The binder in this study covers a largely hydrophobic surface on sulfopyruvate decarboxylase. The patch takes in a short strand and the loop that follows it, the face of a neighbouring helix, and a helical stretch near the end of the chain, with a few polar side chains around the rim.

The target sequence: MRRIEAIALAAGTAEAQDALLVCNIGFPSRELFAVNDRVGNFYMLGSMGLASSIGLGLALARPGRRVIVLDGDGSVLMNLGTLATIAHRAPKNYLLAILDNCCYGSTGSQSTCTHLGTDLEKIAKGAGVAGARTVTDAEGFSRALQDDGVVVMKVEVGNADVPVIDLSPQQLLSRFVKAASMPPVNE

The starting design, a 66-residue minibinder: GKERLREIAERFAEENEFGQALLAFIDSMYDEFDDEEEFLDIAEEFFDNLFPPGAFDDFFDEAFRN

Computed backbone of the complex, before any changes:
């Protein structure tokens, strides 16, 4: 499954759940914007490794609001501390979906690849996220998107041919704040 | 600048459970704005509306100081 297809599934789920959707910097955010831009989408900018932290903060601050984070394998490895906080706080409204492309380094239809030394499901479990799991297809990912905690979705290497997001950071942030402050805020 | 705001946020993160979200927001968004006051206005809007009331007052009071 291509990353943009996994993002489309997550975006459709977030729409159905009225969830806030925090998306990793770069092509993942551009792909999300192209397939299903919503005011509840938070498009990360600047440095990698930060989507999980912003999303976790929102989930803890707003326990009645669903938060889904779309992050990359490289990005999560830069901020492993978030996994420990997910395990400790165990927010039921938070899902970290890691779009992991290390298994599809070629176009050769391999169902698995040899990945030296890194297994994000094992790392998340080692940090205390006991329910962390790996899924490899649309059906598995669609089921996991209903859950909390951490899911690793294996995706193919490569970026879709999508344009740069043509809204300013101010525009994107202002509409996100408006959307995210709607019920169920603890008012 | 960015480094000053980070230093302020790091002190608040030691005592504020939402401080990691603030640090992440600075690191991801600061450089996307042309001027620091514009960044701070949108950051204050974000945190005041989406996080518990008053959780970041001391940060923003210090951050807006000359």
């Amino acid at each position: 499954m291509r990353r943009i297809e996994a993002i489309a599934l997550a975006a459709g789920t977030a729409e159905a759940q009225d969830a806030l959707l925090v998306c990793n910097i770069g092509f993942p955010s551009r792909e999300l914007f192209a397939v299903n831009d919503r005011v509840g989408n938070f498009y990360m900018l600047g440095s990698m490794g930060l989507a999980s932290s912003i999303g976790l903060g929102l989930a803890l601050a707003r326990p009645g609001r669903r938060v889904i984070v779309l992050d990359g394998d490289g990005s999560v490895l830069m901020n492993l501390g978030t996994l420990a906080t997910i395990a400790h706080r165990a927010p039921k409204n938070y899902l970290l979906a890691i779009l992991d492309n290390c298994c599809y380094g070629s176009t050769g239809s391999q169902s698995t690849c040899t990945h030296l030394g890194t297994d994000l499901e094992k790392i998340a479990k080692g940090a205390g996220v006991a329910g962390a799991r790996t899924v490899t297809d649309a059906e598995g990912f669609s089921r996991a998107l209903q859950d909390d905690g951490v899911v690793v979705m294996k995706v193919e290497v490569g970026n879709a041919d999508v344009p740069v997001i043509d809204l300013s950071p101010q525009q994107l942030l202002s509409r996100f704040v408006k959307a995210a402050s709607m019920p169920p805020v603890n008012e | 600048g960015k480094e000053r705001l980070r230093e302020i946020a790091e002190r608040f993160a030691e005592e504020n459970e939402f401080g990691q979200a603030l640090l992440a927001f600075i690191d991801s968004m600061y450089d996307e704005f042309d001027d620091e006051e514009e960044f701070l206005d949108i950051a204050e809007e974000f945190f005041d509306n989406l996080f518990p009331p008053g959780a970041f007052d001391d940060f923003f009071d210090e951050a807006f100081r000359n």

All structures and outcomes here are computed rather than measured, so real binding may differ. Mutations are always in the binder, and each variant is built on the best design so far and compared with it.

## S28E

The S28E variant probably binds the target less well. Ser28, in the binder's second helix, makes a backbone-to-backbone hydrogen bond with the target's Gly46. Glutamate reaches further, packing against target Met44, Leu45, Gly46 and Ile54 and hydrogen bonding to the backbone of Leu45, Gly46 and Ser47.

Nearby, though, the binder's Phe25 and Met29 both lose the target's Phe42, and Met29 also loses Leu45. The longer side chain seems to gain its contacts at the expense of its neighbours' hydrophobic packing. Ser28 stays.

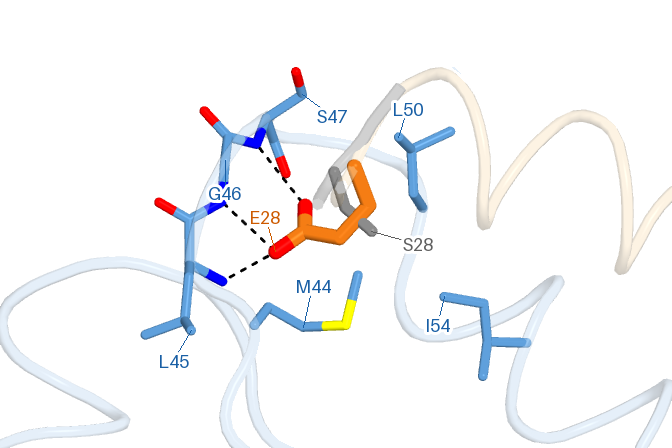
S28E, with the old side chain in gray, the new one in orange, and target residues including Leu45, Gly46 and Ser47 in blue. Here and below, any dashes link polar atoms that lie close in one sampled model; some don't hold up in repeat predictions, and the text doesn't count them.

## S28Y

S28Y is predicted to give a much worse binder. With tyrosine in place of serine, the model cannot settle on how the binder sits. Since the backbone here lies within hydrogen-bonding distance of the target's Gly46, there may be no room for an aromatic ring.

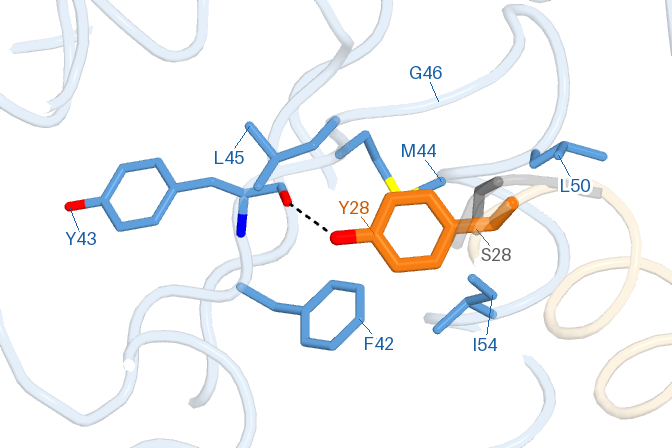
S28Y beside the target's Phe42 to Gly46, Leu50 and Ile54.

## F18Y

According to the prediction, F18Y makes the binder better at holding the target. Phe18, early in the second helix, rests on the target's Leu60 and Ala61, and tyrosine does the same. Its hydroxyl finds no new partner, and elsewhere the binder's Glu38 and Glu45 ease away from target Gln170 and Val177, so the contacts do not explain the gain. Tyr18 is carried forward.

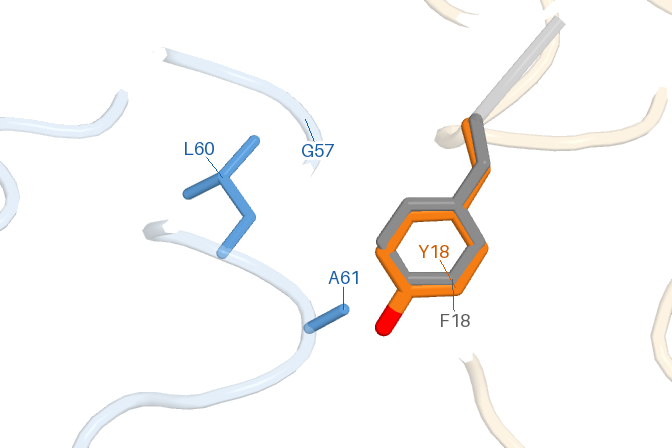
F18Y with the target's Gly57, Leu60 and Ala61.

## S28E, F33H and E38N

If S28E, F33H and E38N are made together, binding is likely to be far poorer. The binder's Phe33, in a loop, packs against target Gln170 and Leu173, while Glu38 in the third helix only grazes Gln170. The variant has no reliable placement. S28E was already unfavourable alone, and a more polar ring at position 33 may add to the cost, but their shares cannot be separated.

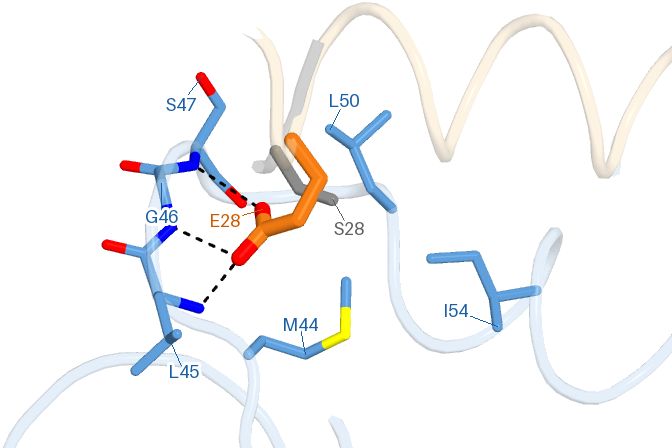
S28E, one of this variant's mutations, near the target's Met44 to Ser47, Leu50 and Ile54.

## A24F

The A24F variant is expected to be a much worse binder than the best design so far. Ala24, in the second helix, sets its methyl group against the target's Leu50 and Ile54. With phenylalanine, no convincing complex emerges. A hydrophobic ring suits those partners chemically, so the likelier problem is size: it would wedge apart surfaces that already meet.

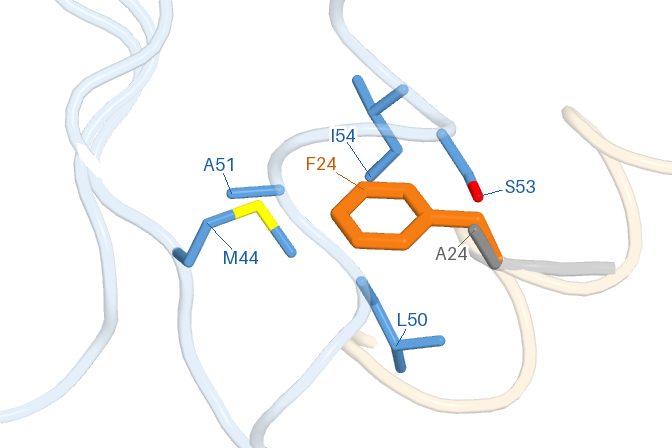
A24F laid onto the earlier design's pose, with target residues including Leu50, Ser53 and Ile54.

## L50E

With L50E, the modelled complex is far less stable. The binder's own Leu50, in the third helix, nestles among target Leu58, Phe176, Val177, Ala180 and Ser181. Glutamate leaves the binder's position uncertain. Burying a carboxylate in such a nonpolar hollow means stripping away its water with little in return, which plausibly accounts for the loss.

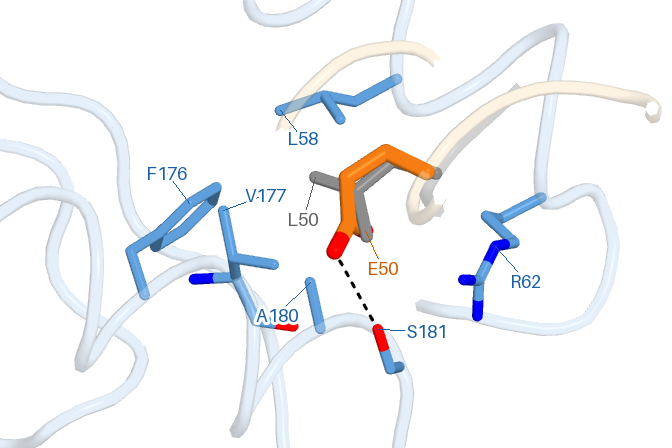
L50E among target residues including Leu58, Phe176, Val177 and Ala180.

## L50P

The L50P variant probably binds much more weakly. Proline still touches the target's Leu58 and Ala180, but gives up leucine's contacts with Phe176, Val177 and Ser181. It is shorter, and it lacks the backbone hydrogen that helps hold a helix together. Being uncharged is apparently not enough here, so the binder keeps Leu50.

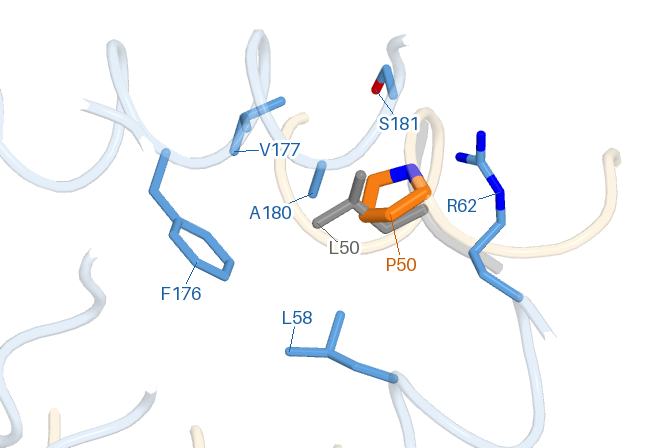
L50P with target residues including Leu58, Phe176, Val177 and Ala180.

## S28L

S28L yields a far worse binder in the prediction. Leucine might seem a good match for the target's greasy residues around Gly46, yet the close approach made by serine gives way to an unresolved binding mode. Charged, aromatic and aliphatic replacements have now all done worse at position 28. All are larger than serine, which suggests that space is the constraint.

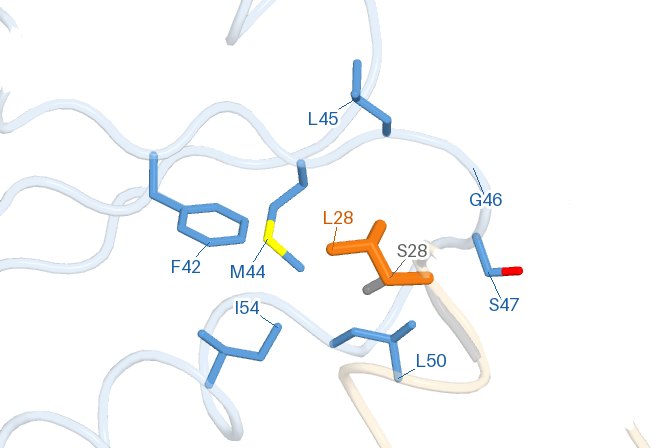
S28L near target residues including Met44, Leu45, Gly46 and Ile54.

## F33H, I42S and F46I

The model suggests that F33H, I42S and F46I together make the binder much worse at holding the target. The binder's Phe33 and Ile42 both lie against target Gln170 and Leu173, and its Phe46, in the third helix with Ile42, meets target Phe42, Phe176 and Val177. The variant cannot be placed with confidence. Each mutation makes a side chain smaller or more polar, so the combination probably thins this hydrophobic cluster, though no single change can be blamed.

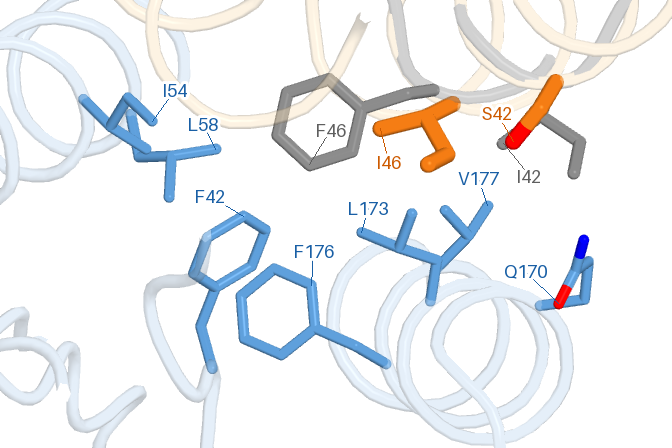
F46I and I42S laid onto the earlier design's pose, with target residues including Phe42, Gln170, Leu173 and Phe176.

## E17Q, L23I and D27K

If E17Q, L23I and D27K are made, binding is likely to improve. In the loop before the binder's second helix, Glu17 forms a salt bridge with the target's Arg89, and glutamine replaces it with a hydrogen bond. Within the helix, position 23 has no lasting target contact as either leucine or isoleucine. Asp27 only brushes target Ser47 and Leu50, whereas Lys27 packs against Leu50.

Lysine's long hydrocarbon stem can cover a nonpolar residue while its charge stays in water. That may help, but the gain belongs to the set, and all three mutations are carried forward.

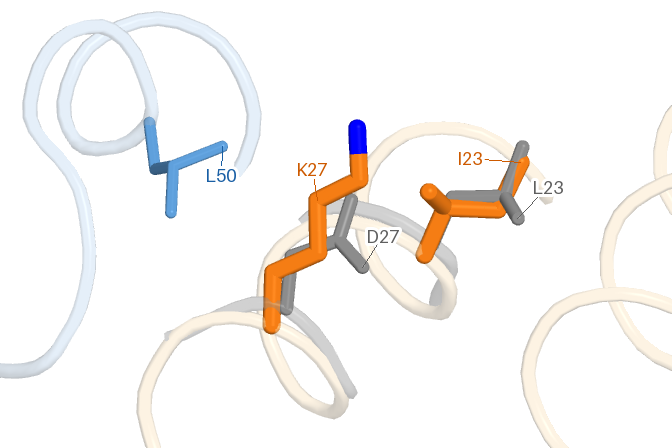
D27K and L23I with the target's Leu50.

## A21M, E32L and N49L

The variant with A21M, E32L and N49L is predicted to bind far worse than the best design so far. In the binder's second helix, Ala21 lightly touches target Ser53, Ile54 and Gly57, and Glu32 leans on Leu45 and Pro169. Asn49, in the third, rests on target Val177. Despite the extra hydrophobic surface, no dependable arrangement is found. Methionine could crowd the gap at position 21, but either leucine might also be responsible.

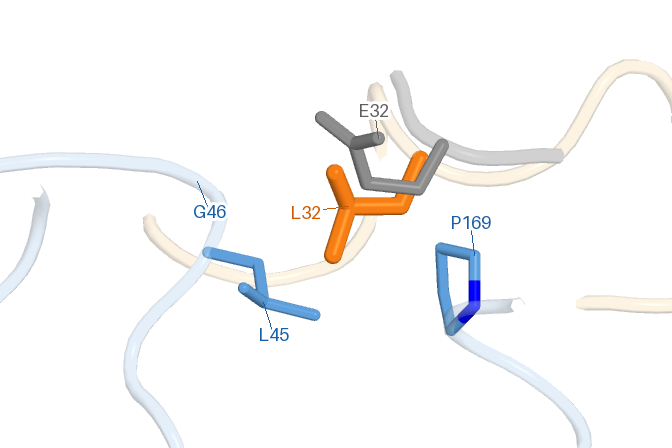
E32L with the target's Leu45, Gly46 and Pro169.

## Y18T

Once the binder acquires Y18T, the complex is expected to be much less stable. The ring of Tyr18 covers the target's Leu60 and Ala61, and with threonine the docking becomes uncertain. Threonine keeps a hydroxyl, but it is short and less at home in a helix. As both phenylalanine and tyrosine pack here, the ring's reach appears to matter, and Tyr18 stays.

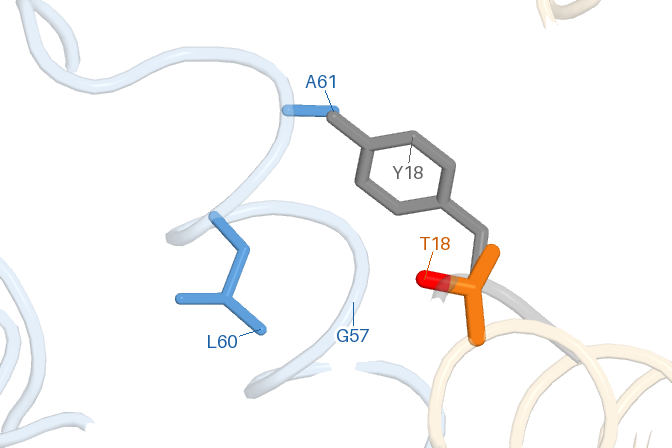
Y18T laid onto the earlier design's pose, with the target's Gly57, Leu60 and Ala61.

## E38A, E45Q and L50M

The variant combining E38A, E45Q and L50M probably binds far less well. All three sit in the binder's third helix, where Glu38 and Glu45 merely skim target Gln170 and Val177, and Leu50 fills the hollow by target Leu58 and Phe176. The model offers no trustworthy complex. Flexible, unbranched methionine may fit that hollow less well than leucine, but the lost charges could matter too.

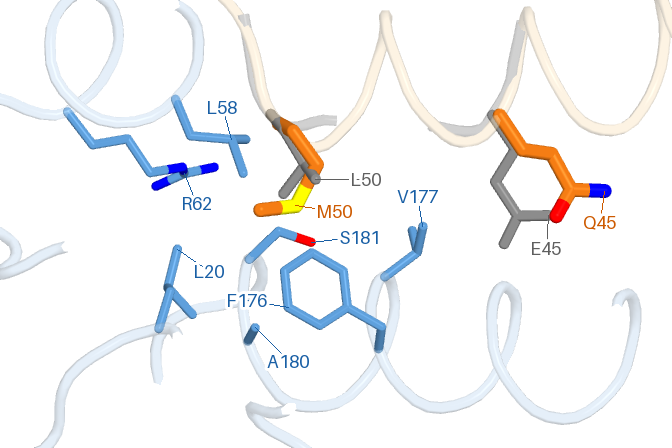
L50M and E45Q with target residues including Leu58, Phe176, Val177 and Ala180.

## A21I, F25E and E38R

A21I, F25E and E38R make a much worse binder, as computed. The binder's Ala21 and Glu38 touch the target only lightly, while Phe25, in the second helix, packs against target Phe42 and Leu173. Where the variant would sit is unclear. Swapping that ring for a charge is a natural suspect, although this combination also enlarges position 21 and reverses the charge at 38.

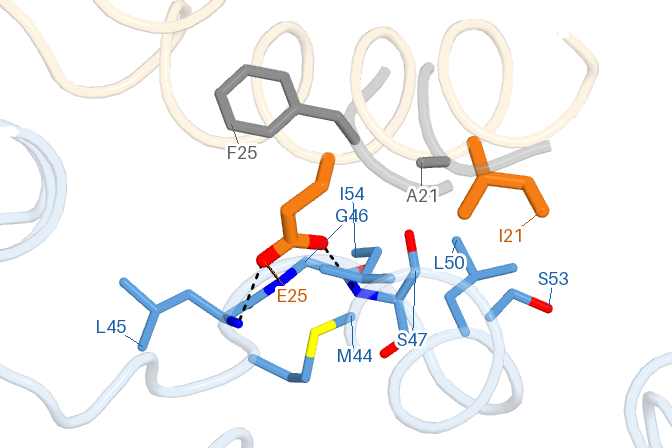
F25E and A21I with target residues including Met44, Leu45, Ser53 and Ile54.

## M29F

According to the prediction, M29F improves the binder's hold on the target. Met29, in the second helix, packs against target Leu45 and Leu173. Phenylalanine keeps both and reaches target Phe42, which methionine touched in the starting design but has since lost. A broad, rigid ring likely fills this space more completely and offers Phe42 an aromatic partner. Phe29 is kept.

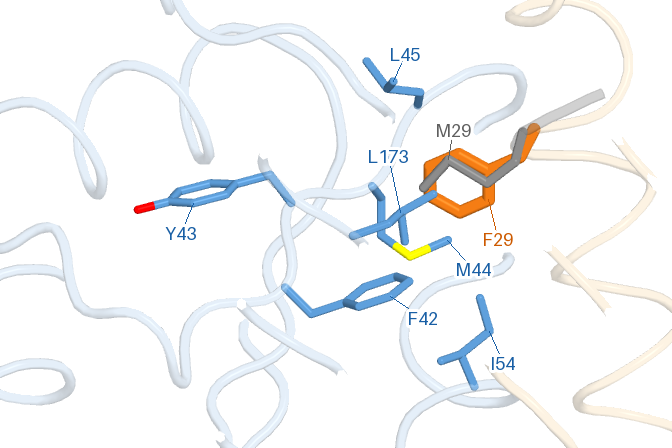
M29F with target residues including Phe42, Leu45 and Leu173.

## What this target wants

The best design overall carries E17Q, F18Y, L23I, D27K and M29F. It is predicted to bind far better than the starting design, with a confidently modelled interface.

Its sequence: GKERLREIAERFAEENQYGQALIAFIKSFYDEFDDEEEFLDIAEEFFDNLFPPGAFDDFFDEAFRN

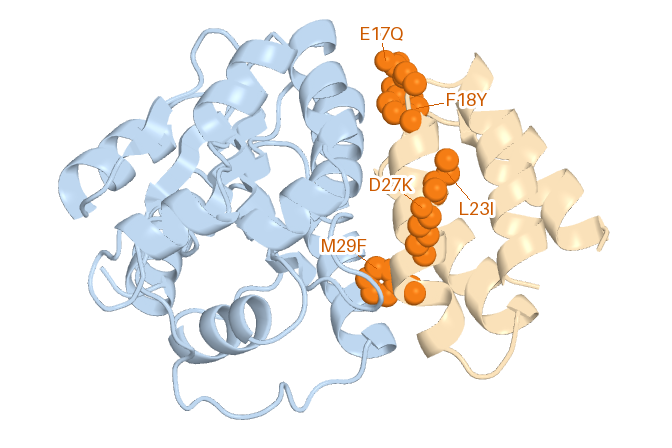
The whole final complex, with the target in pale blue, the binder in pale orange and the side chains that differ from the start as orange spheres.

The predictions favor a hydrophobic centre rich in aromatic rings. Binder phenylalanines at 25, 29, 33 and 46 cover the target's Phe42, Leu173 and their neighbours. Leucine at binder position 50 fills the hollow by target Leu58, Phe176 and Val177, with the binder's Phe51 alongside on Gly57, Leu58 and Ala61. Position 18 suits a ring over target Leu60 and Ala61, preferably tyrosine.

Where the second helix runs close to the target, the predictions favor small side chains: alanine at 24, serine at 28 and, less certainly, alanine at 21. Polar residues fit at the edges, with the binder's Gln17 on target Arg89 and Lys27 on target Leu50, though these were only tested as part of a set. The changes to avoid are added bulk at binder positions 24 and 28, a negative charge or proline at 50, loss of the ring at 18, and combinations that make the hydrophobic centre smaller or more polar.